# Editing a minibinder against an archaeal UPF0251 protein

Let me begin with a phenylalanine. It sat on a loop of our target, the archaeal UPF0251 protein KGY68_00680, and was the only aromatic side chain in a site otherwise made largely of aliphatic and charged residues. Facing it was a helical minibinder of 80 residues. All the structures here were predicted, and the verdicts on binding were computed from them, not measured.

The target: MPRRRRGKRRGRRRGKRRVAKVPDKRVFSPESDEETPTISLKVEEVEALRLVDRENLTQEEAAGEMGVCRKTLWNDLKSARKKVAEALTEGKTIRIEGGSYSLK

The starting binder: SEDEELVIRAAAIIFTAYVDAGELSKEQQKAIYQNALKLLKKVLKETDDEEIKKTAKKLIKVLKKFAKEAGIDIEDAEDS

Modelled complex:
């Protein structure tokens, strides 16, 4: 009898998120000649903002669109909102970079 | 605080319109900016916190700068 072993549940990497699009512009700098601190915003953090704060989806609906649980969506959303508020009010550069996602 | 959360949400809303300006119609962008402006004006009217008022005023300036860059007129008319 051949021993057949299907892979166990896939290793859980940083849960991939489904993202509808990646922004064309990825660096948003204040108009300043001085060095400015940079805040990094992940692609999936931007997607969370788009779904919830722009498109007005519920957190559950947004989590479904991104293929993650609601807690993961909430953590992404909370982090993104705080980063954006800090950058816009303090004149910091936002750089959209990195993340763990698959493009839809 | 509740007022601080409203300001944080307004900042996020402003940013989402700005980052995706190439994918949104001017009408869509205007609606998003007007939503954020409504939140910020509510905070300015209702908050007792001078730091939050300053932050809201800064965000209104940012909002108007972004809208102007996109060629969008943002109404400042009062409801009367």
């Amino acid at each position: 009898m051949p021993r057949r072993r299907r892979g166990k549940r896939r290793g859980r990497r940083r849960g991939k998120r489904r993202v509808a699009k990646v922004p064309d512009k990825r660096v948003f700098s204040p108009e300043s000649d001085e060095e400015t601190p940079t805040i990094s915003l992940k692609v999936e953090e931007v997607e969370a903002l788009r779904l919830v704060d722009r498109e007005n989806l519920t957190q559950e609906e947004a989590a479904g669109e991104m293929g993650v649980c609601r807690k993961t969506l909430w953590n992404d959303l909370k982090s993104a909102r705080k980063k954006v508020a800090e950058a816009l009010t303090e004149g910091k550069t936002i750089r959209i970079e990195g993340g763990s996602y698959s493009l839809k | 605080s509740e007022d601080e959360e409203l300001v944080i949400r307004a900042a996020a809303i402003i940013f989402t319109a700005y980052v995706d300006a190439g994918e949104l119609s001017k009408e869509q962008q205007k609606a998003i900016y007007q939503n954020a402006l409504k939140l910020l004006k509510k905070v300015l009217k209702e908050t007792d916190d001078e730091e939050i008022k300053k932050t809201a005023k800064k965000l209104i300036k940012v909002l108007k700068k972004f809208a102007k860059e996109a060629g969008i007129d943002i109404e400042d008319a009062e409801d009367s």

That phenylalanine was the target's F28. The binder's first helix ran past it and alongside the target's D53, R54 and R81, while its third helix met the target's L88 and T89. Each step edited the binder, starting from the best design so far, which I will call the incumbent.

## 1. A12R and V19L

With A12R and V19L, predicted affinity fell far below the incumbent's. In the first helix, A12 had rested against the target's D53, and V19 against its P23 and F28. Both replacements were larger, so crowding was plausible. But the complex could no longer be modelled with confidence, and we could not tell which edit was responsible. The starting design stayed.

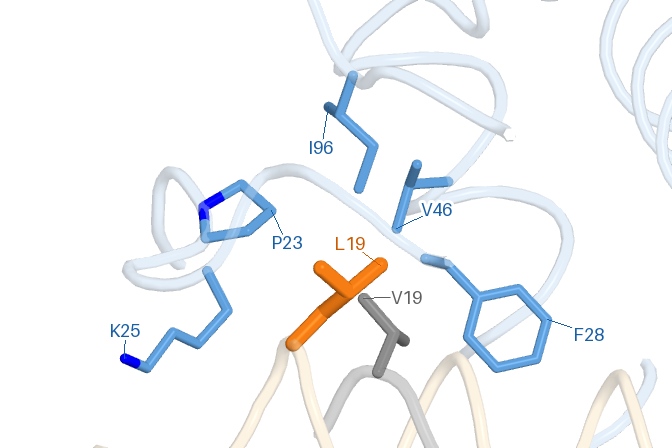
V19L beside the target's P23, F28 and V46, with the old side chain gray, the new one orange and target residues blue. Here and below, any dashes link polar atoms that lie close in one sampled model; the discussion ignores those that don't recur across predictions.

## 2. F15Q

There was reason to expect that F15Q made binding much weaker. F15, in the first helix, had sat among the target's F28, L41, V84 and I94, a thoroughly hydrophobic pocket. Glutamine offered a polar amide where there had been a ring, presumably a poor match for such walls. No reliable bound arrangement emerged, and phenylalanine stayed.

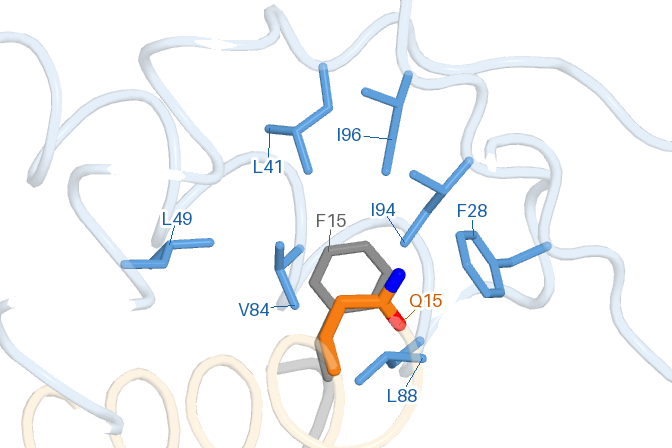
F15Q with the target's F28, L41, V84 and I94.

## 3. F15W

The thing to know about F15W is that it strengthened the predicted interaction. Tryptophan kept the partners phenylalanine had and also reached the target's L49 and L88, suggesting that the pocket had room for a larger ring system.

There were apparent costs. The binder's Y18, V19 and I32 lost contact with the target's F28, P23 and R54, respectively, and its E69 came near the target's like-charged E31. Even so, this became the incumbent.

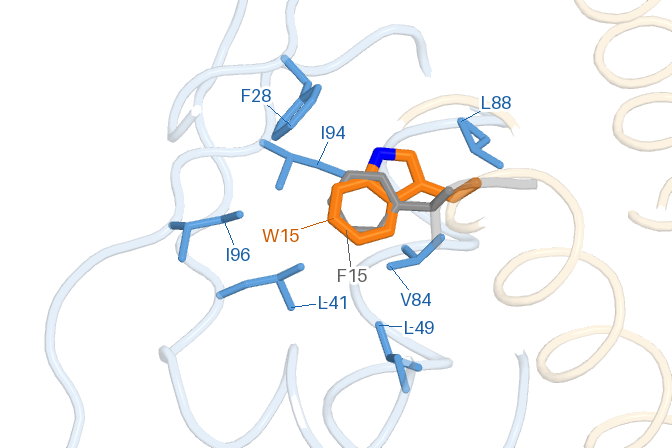
F15W among the target's F28, L41, L49, V84, L88 and I94.

## 4. I14L and V62T

The variant with I14L and V62T was predicted to be less able to bind. Position 14, in the first helix, only grazed the target's L88 with either side chain. V62, in the third helix, had leaned against that leucine, whereas threonine hardly reached it. Trading a methyl for a hydroxyl may have loosened a hydrophobic contact, though the edits were never separated. Neither was kept.

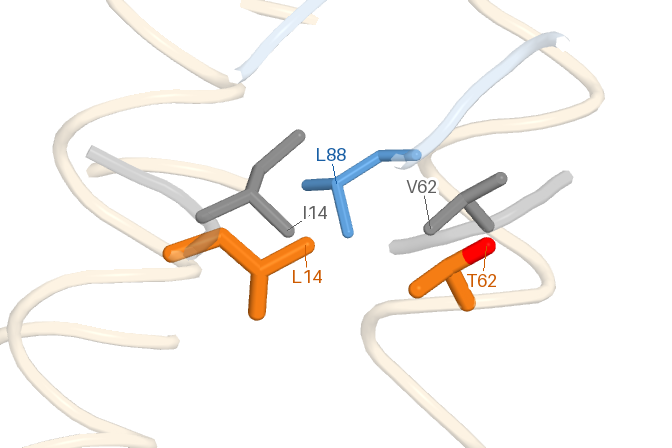
V62T and I14L beside the target's L88.

## 5. I8E

For I8E, the affinity forecast was an improvement over the incumbent. Early in the first helix, isoleucine had lain against the target's R81, K82 and A85, and glutamate did the same. So the contacts alone did not explain the gain. My reading is that a negative charge suited the neighboring arginine and lysine, although no salt bridge appeared. E8 joined W15 in the incumbent.

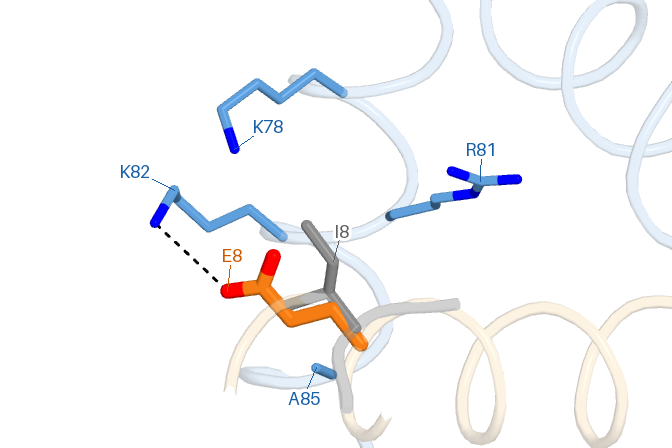
I8E with the target's K78, R81, K82 and A85.

## 6. K65H

We could expect K65H to make binding neither stronger nor weaker. This third-helix position touched the target's E31 as either lysine or histidine. Histidine is usually mostly uncharged, so a full positive charge seemed dispensable here. K65 remained.

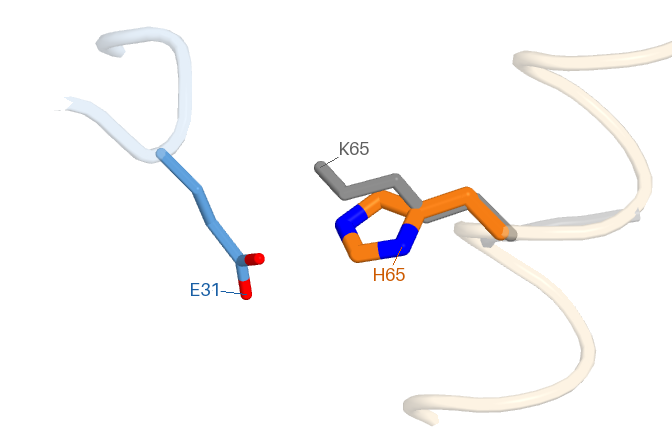
K65H beside the target's E31.

## 7. D20A

The point about D20A is that it left the predicted interaction essentially alone. D20, late in the first helix, had formed a salt bridge with the target's R54. Alanine still touched the arginine but could not pair with its charge. Perhaps the bridge earned little, as often happens when water competes for both partners. The incumbent kept D20.

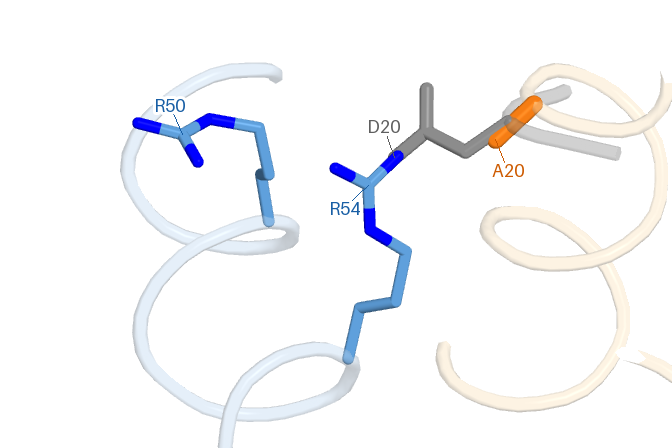
D20A with the target's R50 and R54.

## 8. T16I and V19A

Together, T16I and V19A were predicted to leave the binder better able to bind. T16 had met the target's L49 and R54, and isoleucine kept those while adding R50. A turn further along the first helix, alanine still touched the target's F28, as valine had.

Isoleucine plausibly suited the leucine and the hydrocarbon stems of the arginines, and alanine may have eased the fit. Neither was tested alone, so the credit belonged to the pair. Both entered the incumbent.

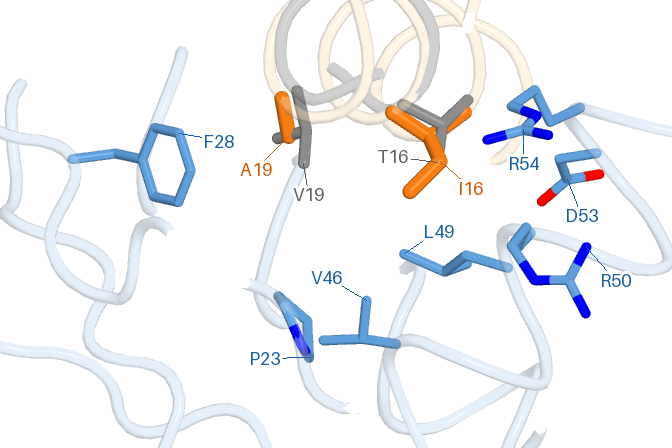
T16I and V19A with the target's F28, L49, R50 and R54.

## 9. A12T

For A12T, computed affinity showed a large decline. In the incumbent, A12 touched the target's R81, and threonine reached L49 and D53 as well. Meanwhile, the binder's I13 lost the target's D53, and I16 lost R50.

Notice that touching more did not help. The branched side chain probably wedged the first helix out of its seat. Such crowding would also fit step 1, where arginine occupied this position alongside another edit. Alanine stayed.

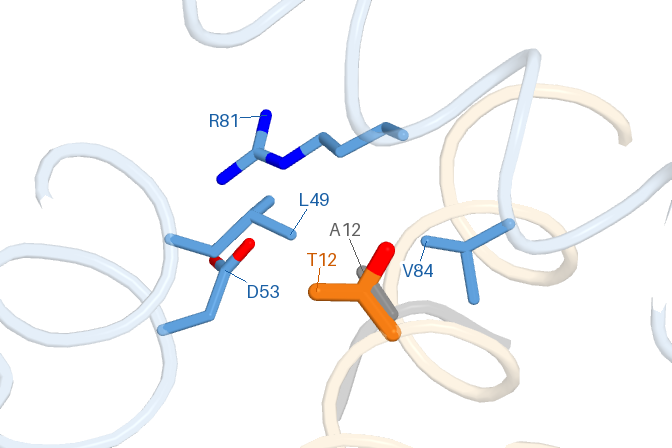
A12T among the target's L49, D53, R81 and V84.

## 10. K58H

There was reason to expect about the same binding from K58H. K58, in the third helix, had rested on the target's T89. Histidine held that contact and added a hydrogen bond to the backbone of the target's L88. The bond may simply have replaced one with water, and the edit was not carried forward.

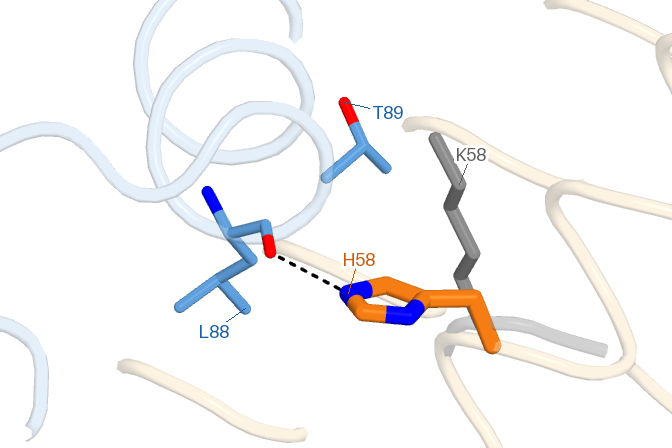
K58H with the target's L88 and T89.

## 11. I13K and I32V

What to remember about I13K and I32V is that they hardly moved the predicted interaction. Like the isoleucine before it, K13 lay against the target's D53, but it also hydrogen-bonded to that residue's backbone and to N56. Position 32, in the second helix, stayed at the fringe, brushing the target's R54 and now D53.

Elsewhere, the binder's R9 lost its salt bridge with D53, while I14 and W15 gained the target's L88 and V46, respectively. Gains and losses may have cancelled, and the incumbent stood.

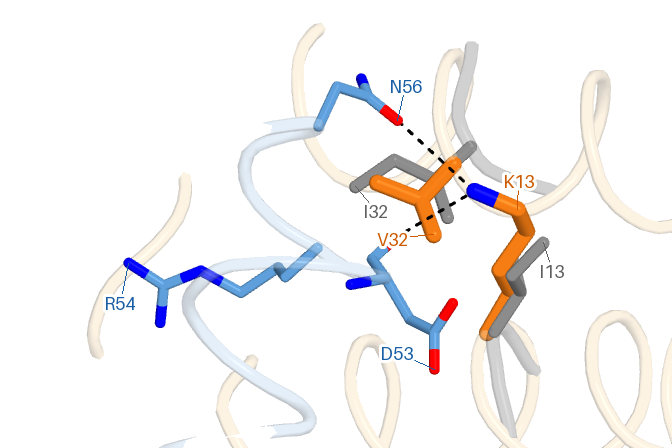
I13K and I32V near the target's D53, R54 and N56.

## 12. A19G and F66L

The variant carrying A19G and F66L was predicted to be far less able to bind. Without its methyl, position 19 scarcely met the target's F28. In the third helix, F66 had covered the target's L88, but leucine found no lasting partner. The binder's A12, I13 and I16 also lost contacts, although A11 and I14 gained some.

Both edits removed hydrophobic surface, and glycine tends to destabilize helices, so either could have done the damage. Neither was kept.

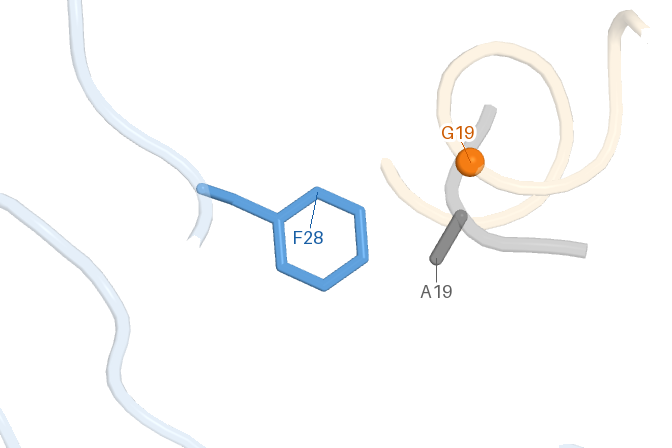
A19G beside the target's F28.

## 13. K58R

For K58R, the affinity prediction showed no real departure from the incumbent. Arginine rested on the target's T89, as lysine had, and added a hydrogen bond to its backbone. As with histidine, an extra bond from this position brought no evident benefit, which suggested a tolerant edge of the interface. Lysine stayed.

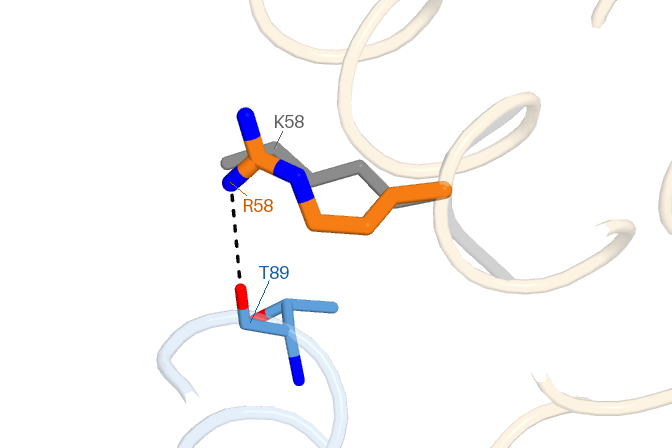
K58R beside the target's T89.

## 14. L24W

We had reason to expect weaker binding from L24W. Position 24, in the loop after the first helix, touched the target's R54 both before and after. The binder's E23 now met R54 too, but D20 no longer nestled against it, I13 lost the target's D53, and I16 lost R50. The bulky ring seemed to have disturbed the neighboring helix, and L24 was retained.

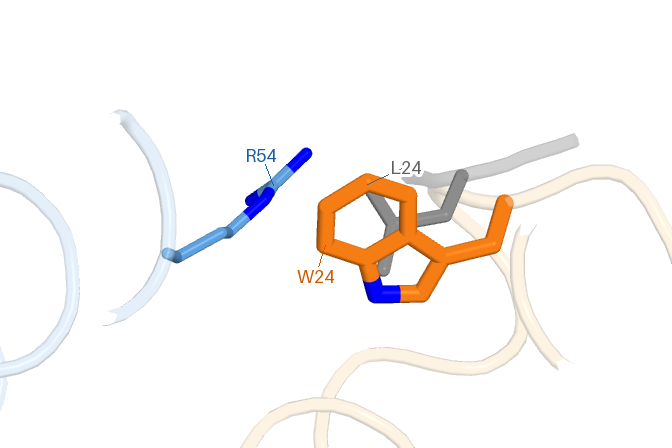
L24W beside the target's R54.

## 15. D20S

The thing about D20S is that it left the modelled interaction about as strong as before. Serine replaced the salt bridge to the target's R54 with a hydrogen bond, and the binder's E23 lost its bridge to the target's K21. This agreed with the alanine result: position 20 did not appear to need a charge. The incumbent was unchanged.

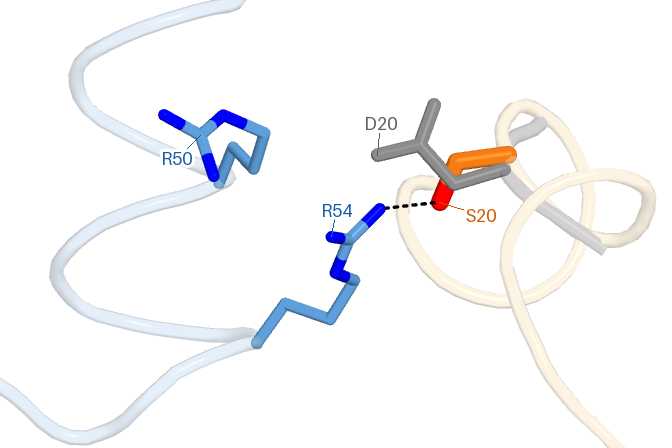
D20S with the target's R50 and R54.

## 16. D20P

The D20P variant was predicted to leave the binder less able to bind. Proline made no consistent contact with the target, though W15 picked up the target's V46. Losing the salt bridge was an unlikely explanation, since alanine and serine had lost it too. More probably, proline, which lacks a backbone amide hydrogen, distorted the first helix. The edit was dropped.

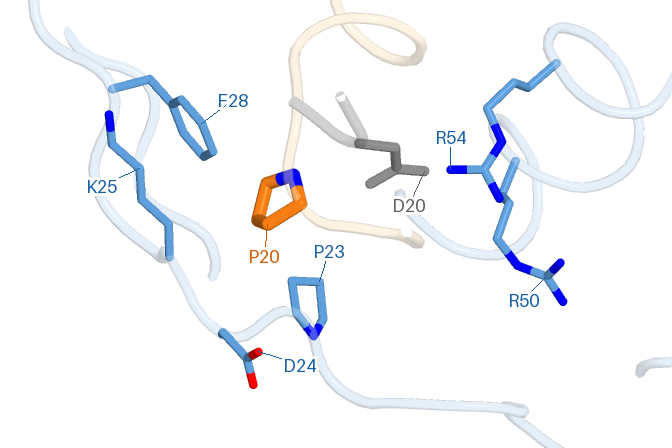
D20P with the target's P23, F28, R50 and R54.

## What this target wants from a binder

The best design overall was the incumbent from step 8, carrying I8E, F15W, T16I and V19A. Its interface was modelled with confidence, and its predicted binding was far better than that of the starting design.

The final binder: SEDEELVERAAAIIWIAYADAGELSKEQQKAIYQNALKLLKKVLKETDDEEIKKTAKKLIKVLKKFAKEAGIDIEDAEDS

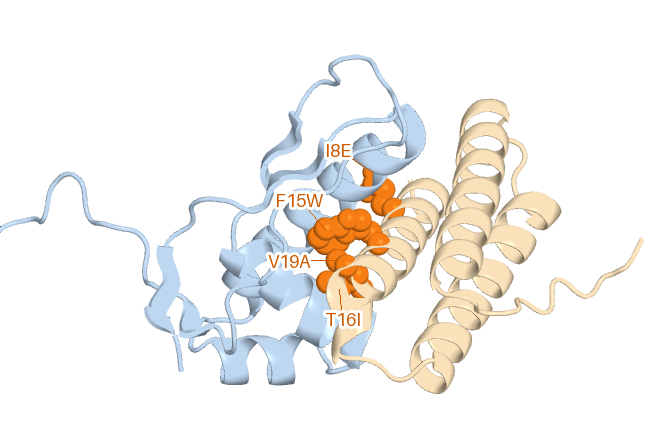
The final complex, with the target pale blue, the binder pale orange and the side chains that differ from the start as orange spheres.

So what did the predictions favor? They favored a large aromatic at binder position 15, where tryptophan filled the pocket formed by the target's F28, L41, L49, V84, L88, I94 and I96. They preferred glutamate at 8, beside the target's R81 and K82, and little alanine at 12. Isoleucine at 16 and alanine at 19 were favored as a pair. Hydrophobic V62 and F66 against the target's L88 looked worth keeping, though each was only changed alongside another edit.

Positions 20, 58 and 65 tolerated some substitutions, and extra hydrogen bonds at 58 brought no predicted gain. The things to avoid, by these predictions, were a polar amide at 15, added bulk at 12, tryptophan at 24 and proline within the first helix at 20.